# Nanobody mutations against an FMN reductase

The target is FMN reductase from Sorangium cellulosum.

Target sequence: MSGIAIITGSVSARSKTAALAARIAARLGREGFRVTTVNVRDLPAEDVLFGRVDSPAVADAARIVAEASGVVIATPIYKASYTGALKAFLDLLPQFGLAGKAVLPLATGGTLAHVLAIDYGLRPVLQSLGARHVLPGLFLLDKALRLGEDGALEIDDELGSKLEEVVRPFIDSVLREGLPLPARDVAA

Starting nanobody, numbered sequentially: QVQLVESGGGSVQAGGSLRLSCAASGRTDGIFLMAWFRQAPGKERENVAVILILSGRTYYAESVKGRFTISRDNAKNTVYLQMNSLKPEDTAVYYCAARAPSGPSGGYGEYYDYWGQGTQVTVSS

Backbone model:
């Protein structure tokens, strides 16, 4: 079964975004995918910031992404954008480092004023990296994300429905591996 | 609506073979892929094999690679699971499932839209 990489852009040790990523990892694992998570905050900060692509930790993270057929990117929105830590890691991927892959962006934030951060901030970067299919993704308000006492994200019916609306098409895209994207709508 | 009906289950000794069939009827033109699952007593249901209807591309669980083959008959809207070199651990109820993206939505964790009733496979030592 194809491999999936999950990249988390959170810099916080206590992160609703990381809890969301963990539930998505479990959900995809139940479908039979091999899921590996790259938490950017766990990489050596100087290696990421100073572009040390030959660092063993960075090289291993990049290899995990390179071998995946699908990539989930989960990031909080800070200052109207995905995190600088995420961008620093994405800058270390090779040219066309997302070629052939389906990519599902997930964003969390404190205000709906940032609902377009995926489309105007992150999507151009993912497309520049050659992603085969960047799915629409999902923006979730922090207040809609509740952690239980064990730190796991609680999934009520409303959240679960929103998640499945983006996860199912992502799975479809991963399984189509190697198929061209459907023709885009042409601007009138 | 899509209806899925499994057949071909039964009892066989270890090392033997069985072929399961899943006939799809109703509005089958929206089916993206079909799959076989199995559930042994006291265990969670697990994916065994998947076939994409248009391309014919297949995927297999590691535990059955090389022994099981999923295939389809274009003329009959039927998907098969050929199970060779059967082991006692293959004993389970086998279910057919279909993904049809324009079909009804399920709850969280529900990728497949339609399920069959299941057919029992028993492999004796």
């Amino acid at each position: 079964m194809s491999g999936i990489a999950i990249i988390t852009g959170s810099v916080s040790a206590r992160s609703k975004t990381a809890a969301l990523a963990a539930r998505i990892a479990a959900r995809l694992g139940r479908e039979g995918f091999r899921v590996t998570t790259v938490n950017v905050r766990d990489l050596p900060a100087e290696d990421v910031l100073f572009g040390r692509v030959d660092s063993p930790a960075v090289a291993d993270a990049a290899r995990i992404v390179a071998e995946a057929s699908g990539v989930v990117i989960a990031t909080p929105i800070y200052k109207a954008s995905y995190t600088g830590a995420l961008k620093a890691f994405l800058d270390l991927l090779p040219q066309f480092g997302l070629a052939g892959k389906a990519v599902l962006p997930l964003a969390t934030g404190g205000t709906l004023a940032h609902v377009l951060a995926i489309d105007y901030g992150l999507r151009p970067v993912l497309q520049s990296l050659g992603a085969r299919h960047v799915l629409p993704g999902l923006f979730l308000l922090d207040k809609a994300l509740r952690l239980g006492e064990d730190g796991a994200l609680e999934i009520d019916d409303e959240l679960g429905s929103k998640l499945e609306e983006v996860v199912r098409p992502f799975i479809d895209s991963v399984l189509r591996e190697g198929l061209p994207l459907p023709a885009r709508d042409v601007a009138a | 609506q899509v209806q899925l009906v499994e057949s071909g289950g039964g009892s066989v000794q270890a090392g033997g073979s069985l072929r399961l069939s899943c006939a799809a009827s109703g509005r089958t033109d929206g089916i993206f892929l079909m799959a076989w699952f199995r559930q042994a007593p006291g265990k969670e249901r697990e994916n065994v094999a998947v076939i994409l209807i248009l391309s014919g591309r297949t995927y297999y669980a590691e535990s059955v690679k090389g022994r099981f083959t999923i295939s389809r008959d274009n003329a009959k809207n039927t998907v098969y699971l050929q199970m060779n070199s059967l082991k006692p651990e293959d004993t389970a109820v086998y279910y057919c499932a279909a993904r049809a993206p324009s079909g009804p939505s399920g709850g969280y964790g529900e990728y497949y839209d339609y399920w069959g009733q299941g057919t029992q496979v028993t492999v004796s030592s």

All structures and binding effects here are model predictions, and experiments might show otherwise.

## F32L+Y59T

Q: Binder F32 in CDR1 rests against target D172 and R176. In CDR2, Y59 contacts target M1 and L175 and hydrogen-bonds to the L175 backbone. If I introduce F32L+Y59T, does predicted binding go down?

A: Yes, sharply, and no reliable pose emerges. Threonine may be too short to replace tyrosine, but either mutation could be responsible. The starting design remains the incumbent.

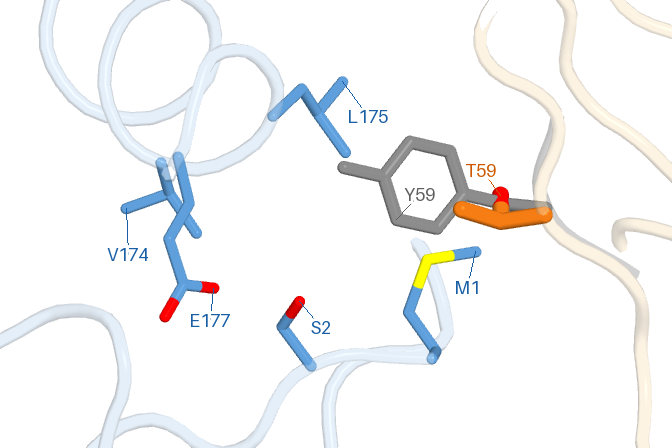
Y59T near target M1 and L175, with the old side chain gray, the new one orange and target residues blue. Throughout, dashed lines are the polar contacts of just the one model drawn; a bond that most other predictions lack is treated as absent in the text.

## R99S+G107M+E110V

Q: In CDR3, R99 forms a salt bridge with target D172, while the G107 and E110 backbones hydrogen-bond to target R168. Does R99S+G107M+E110V improve predicted binding?

A: No, it makes it far worse, leaving the placement uncertain. Serine cannot keep the salt bridge, and the other mutations may distort the loop.

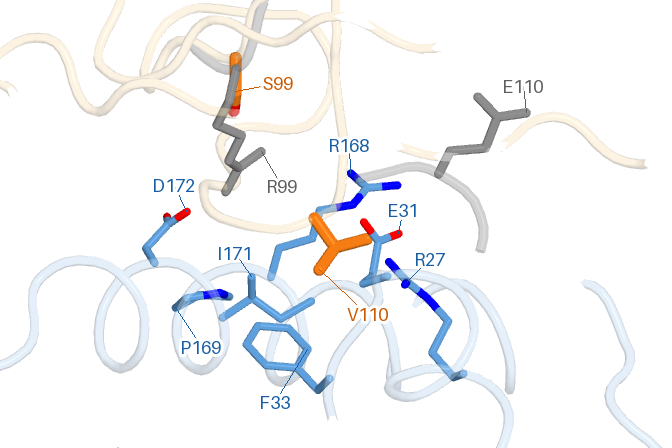
E110V and R99S overlaid on the earlier pose, near target R168 and D172.

## F32D+P101I

Q: Binder F32 lies against target D172 and R176, and P101 in CDR3 grazes D172. Up, down or flat: how does F32D+P101I affect predicted binding?

A: Far down, with no dependable pose. Aspartate may repel target D172, and losing proline may loosen CDR3.

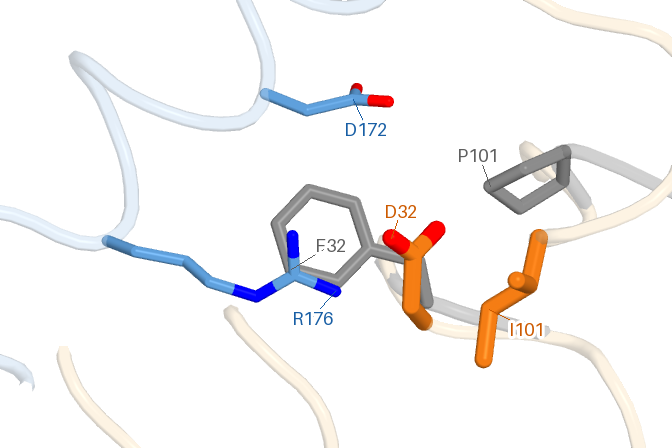
F32D and P101I overlaid on the earlier pose, near target D172 and R176.

## Y108G+Y111L

Q: In CDR3, Y108 contacts target R27, I155, G160, L163 and E164 and hydrogen-bonds to the R23 backbone. Y111 contacts target E31, R168, I171 and L175 and hydrogen-bonds to D172. Should I prioritize Y108G+Y111L?

A: No, predicted binding falls steeply and the model cannot settle on a complex. Removing both rings probably strips away much of the packing against the target's helices.

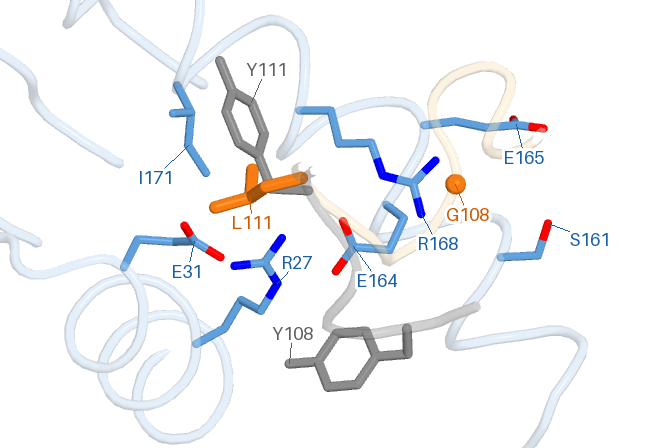
Y108G and Y111L overlaid on the earlier pose, near target R27, E164 and I171.

## F32M+Y59H

Q: Binder F32 meets target D172 and R176, and Y59 meets target M1 and L175. If I introduce F32M+Y59H, does predicted binding go down?

A: No, it goes up, making this the incumbent. M32 keeps target D172, H59 keeps M1 and L175, and binder Y60 gains a backbone hydrogen bond with target M1. That bond may help offset losses, including those from position 59 to target L175 and from binder G106 and G107 to target R168. Neither mutation can be credited alone.

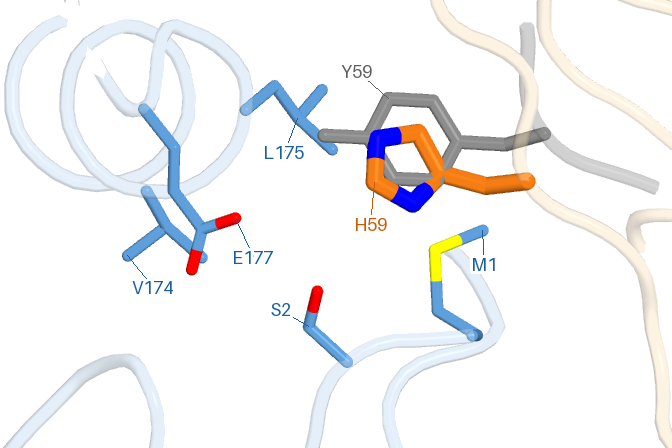
Y59H beside target M1, S2 and L175.

## R57K

Q: In the incumbent, R57 of CDR2 only brushes target L175 and E177. Does R57K improve predicted binding?

A: No, it makes it much worse, and the pose becomes unreliable. Charge is conserved, so arginine's reach or hydrogen bonding may matter, though such light contacts hardly explain the loss.

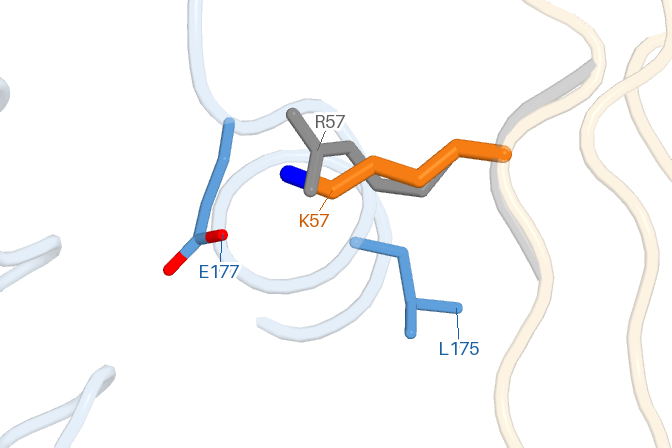
R57K overlaid on the earlier pose, near target L175 and E177.

## V50Y+Y111F

Q: Binder V50 in CDR2 skims target M1, while Y111 lies along target I171 and L175 and hydrogen-bonds to D172. Up, down or flat: what is predicted for V50Y+Y111F?

A: Far down, without a trustworthy pose. Phenylalanine lacks the hydroxyl that likely bonds to D172, but crowding by Y50 could also be the cause.

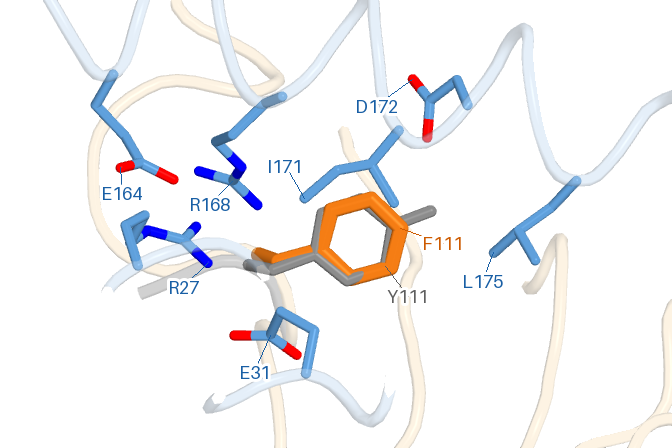
Y111F overlaid on the earlier pose, near target I171 and D172.

## Y111L

Q: Binder Y111 contacts target E31, I171 and L175 and hydrogen-bonds to R168 and D172. Should I prioritize Y111L alone?

A: No, predicted binding collapses and no clear pose remains. Hydrophobicity alone seems insufficient at a site that mixes nonpolar and charged residues.

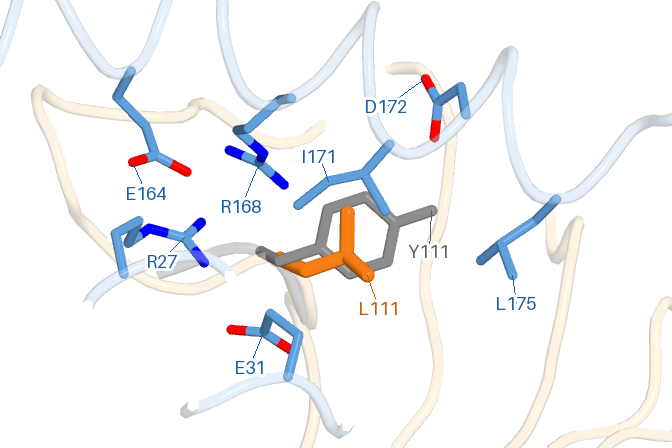
Y111L overlaid on the earlier pose, near target R168, I171 and D172.

## Y108W

Q: Binder Y108 nestles among target R27, I155, G160 and L163, hydrogen-bonding to the R23 backbone. If I introduce Y108W, does predicted binding go down?

A: Yes, it drops heavily, with no convincing placement. Tryptophan may be too bulky for this recess, and it lacks the hydroxyl.

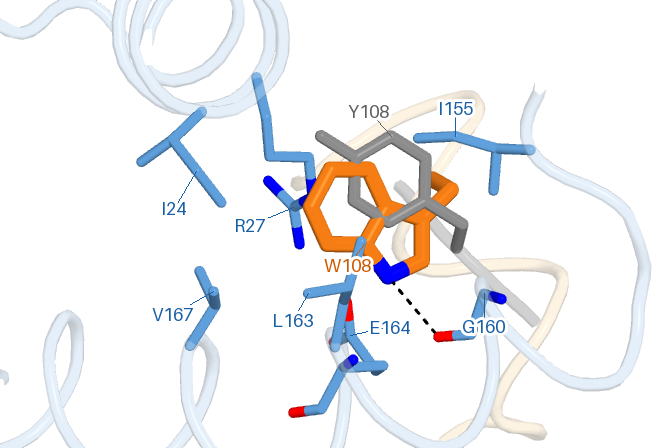
Y108W among target R27, I155 and L163.

## L52I+R57K+Y108D

Q: In CDR2, L52 contacts target L175 and R57 grazes E177, while Y108 sits by target I155 and L163. Does L52I+R57K+Y108D improve predicted binding?

A: No, it is far worse, and the pose is unresolved. R57K already has this effect alone, and aspartate probably suits those nonpolar neighbors poorly. The effect of L52I is unknown.

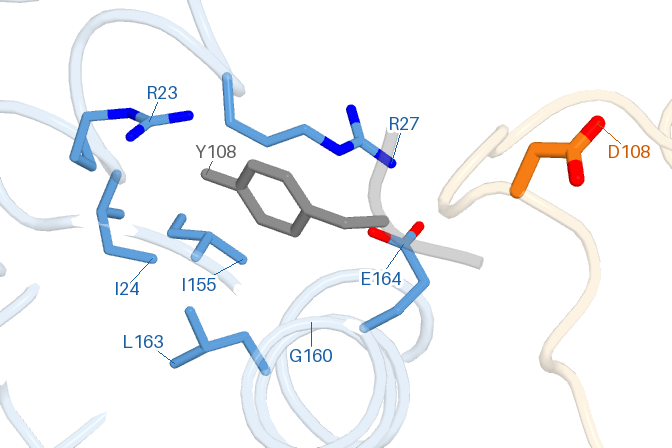
Y108D overlaid on the earlier pose, near target I155 and L163.

## S105P

Q: S105 in CDR3 makes slight contact with target R168. Up, down or flat: how does S105P affect predicted binding?

A: Up, and it joins F32M+Y59H in the incumbent. P105 has no lasting target contact, so direct contacts do not explain the gain. Proline may stiffen the loop in a useful shape.

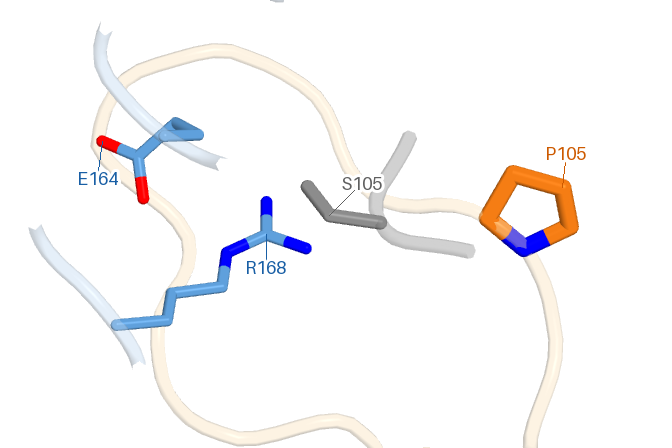
S105P near target E164 and R168.

## S55R+H59I+G109Q

Q: In CDR2, S55 contacts target L179, and H59 contacts target M1 and now hydrogen-bonds to the L175 backbone. The backbone of G109 in CDR3 bonds to target E164. Should I prioritize S55R+H59I+G109Q?

A: No, predicted binding falls a long way and the docking is uncertain. Isoleucine cannot make a side-chain hydrogen bond, and glutamine may strain CDR3, but the causes are inseparable.

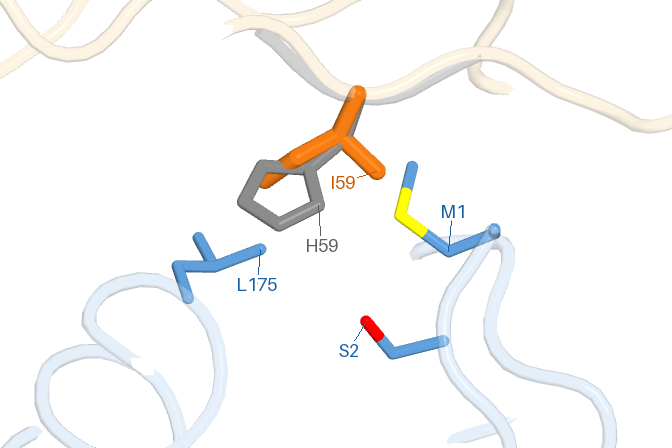
H59I overlaid on the earlier pose, near target M1 and L175.

## R57K+R99I+Y112G

Q: Binder R57 hydrogen-bonds to the backbone of target E177, R99 pairs with target D172, and Y112 in CDR3 brushes target E31. If I introduce R57K+R99I+Y112G, does predicted binding go down?

A: Yes, greatly, and the nanobody docks differently. K57 bonds to target S69 and E177, I99 meets target P94 and L181, and G112 has no stable contact. Losing the D172 salt bridge may help dislodge it.

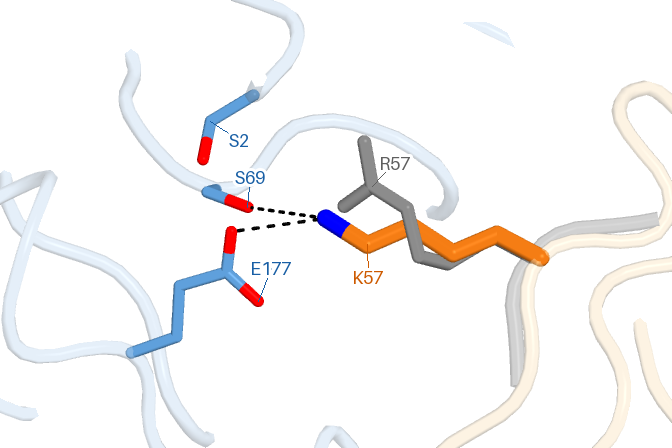
R57K near target S69 and E177, with the old binder overlaid on the new pose.

## L33M+L52V+A100D

Q: L33 in CDR1 grazes target L175, L52 in CDR2 rests against target L175 and R176, and A100 in CDR3 has no regular contact. Does L33M+L52V+A100D improve predicted binding?

A: Yes, and all three enter the incumbent. M33 contacts target D172, L175 and R176, while V52 recedes and D100 stays clear. Binder M32 reaches target R176, N47 bonds to the target E31 backbone, and R57 trades target L179 for a salt bridge with E177. Flexible methionine may fit the helix better, though no design isolates it.

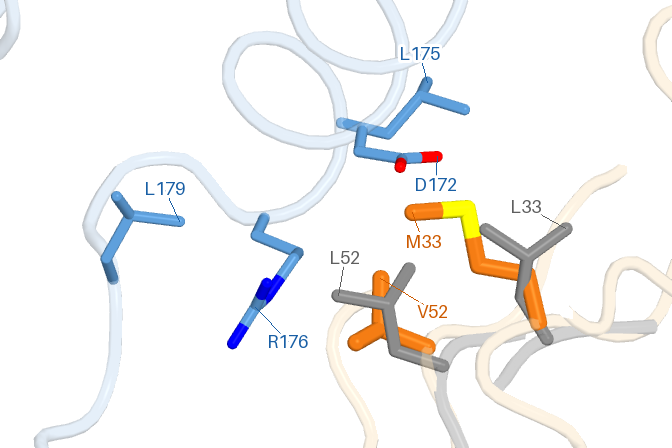
L33M and L52V beside target D172, L175 and R176.

## G109T+Y111S

Q: The backbone of binder G109 bonds to target E164, and Y111 spans target E31, I171, D172 and L175. Up, down or flat: what is predicted for G109T+Y111S?

A: Far down, with no credible pose. Serine keeps a hydroxyl but probably lacks the reach and packing of tyrosine, and threonine may also disturb the loop.

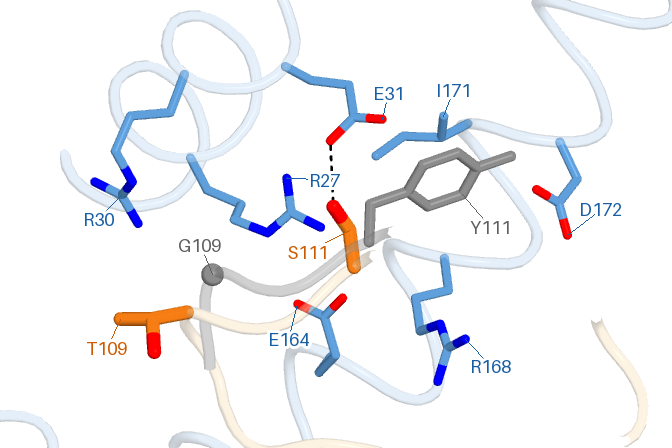
G109T and Y111S near target E164, I171 and D172.

## G109S+Y112W

Q: Binder G109 bonds to target E164, and Y112 lightly contacts target E31 and L175. Should I prioritize G109S+Y112W?

A: No, predicted binding falls substantially. W112 gains a hydrogen bond to target E31, but S109 loses its bond to E164. Binder N47, Y108 and Y111 lose contacts with target E31, I155 and L175, respectively, suggesting that added bulk unseats the loop.

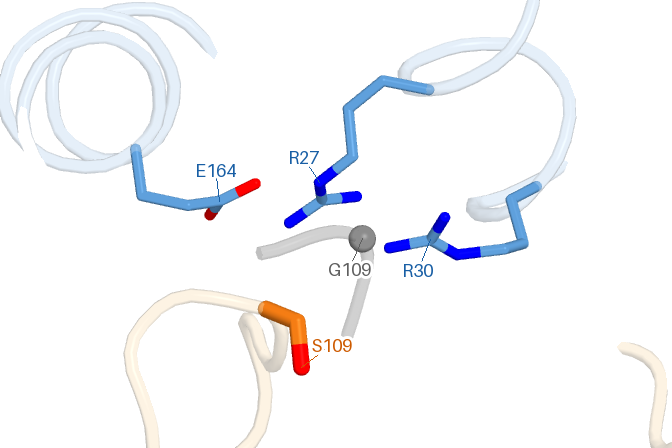
G109S near target R27, R30 and E164.

## G107D

Q: The backbone of binder G107 hydrogen-bonds to target R168. If I introduce G107D, does predicted binding go down?

A: Yes, it drops sharply. D107 makes no lasting target contact despite its opposite charge to R168. Binder G106 also loses its bond to target R168, and N47 its bond to target E31. The loop probably needs a backbone shape that glycine allows.

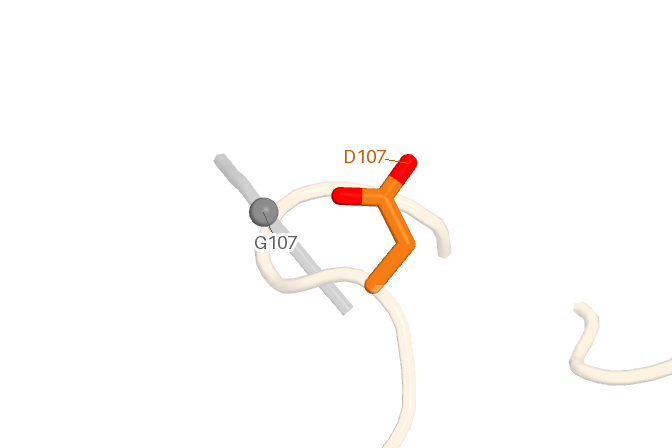
G107D, with the old binder overlaid on the new pose and no target residue close enough to draw.

## What this target wants

The best design carries F32M+L33M+L52V+Y59H+A100D+S105P. It is predicted to bind far better than the start, with moderate confidence in its interface.

Final sequence: QVQLVESGGGSVQAGGSLRLSCAASGRTDGIMMMAWFRQAPGKERENVAVIVILSGRTHYAESVKGRFTISRDNAKNTVYLQMNSLKPEDTAVYYCAARDPSGPPGGYGEYYDYWGQGTQVTVSS

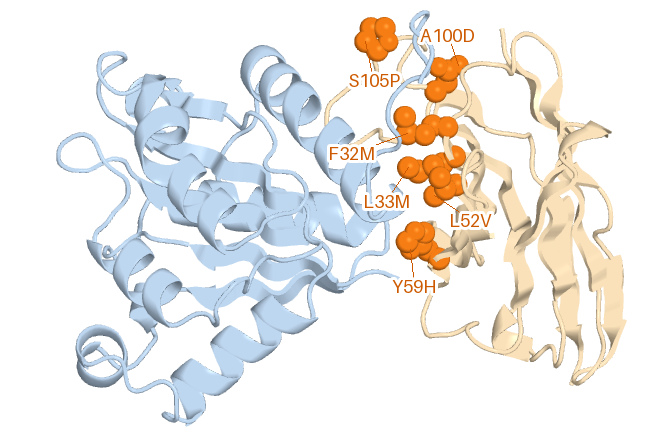
The final complex, target pale blue and binder pale orange, with mutated side chains as orange spheres.

The predictions favor a CDR3 with two tyrosines: Y108 against target I155, G160, L163 and E164, and Y111 against target I171 and L175, hydrogen-bonded to D172. Backbone bonds from binder G106, G107 and E110 hold target R168, and one from G109 holds E164. Keeping those glycines is favored, with proline at 105, although only G107 is tested alone.

They also favor arginine at binder 57 and 99, paired with target E177 and D172. Methionines at 32 and 33 cover target D172 and R176, while histidine at 59 offers a polar ring to target M1, S2 and L175. Support for these, R57 aside, comes from combined mutations.

The clearest changes to avoid are R57K, G107D, Y108W and Y111L. Each alone greatly weakens predicted binding, so even a similar charge or another aromatic ring is no safe substitute here.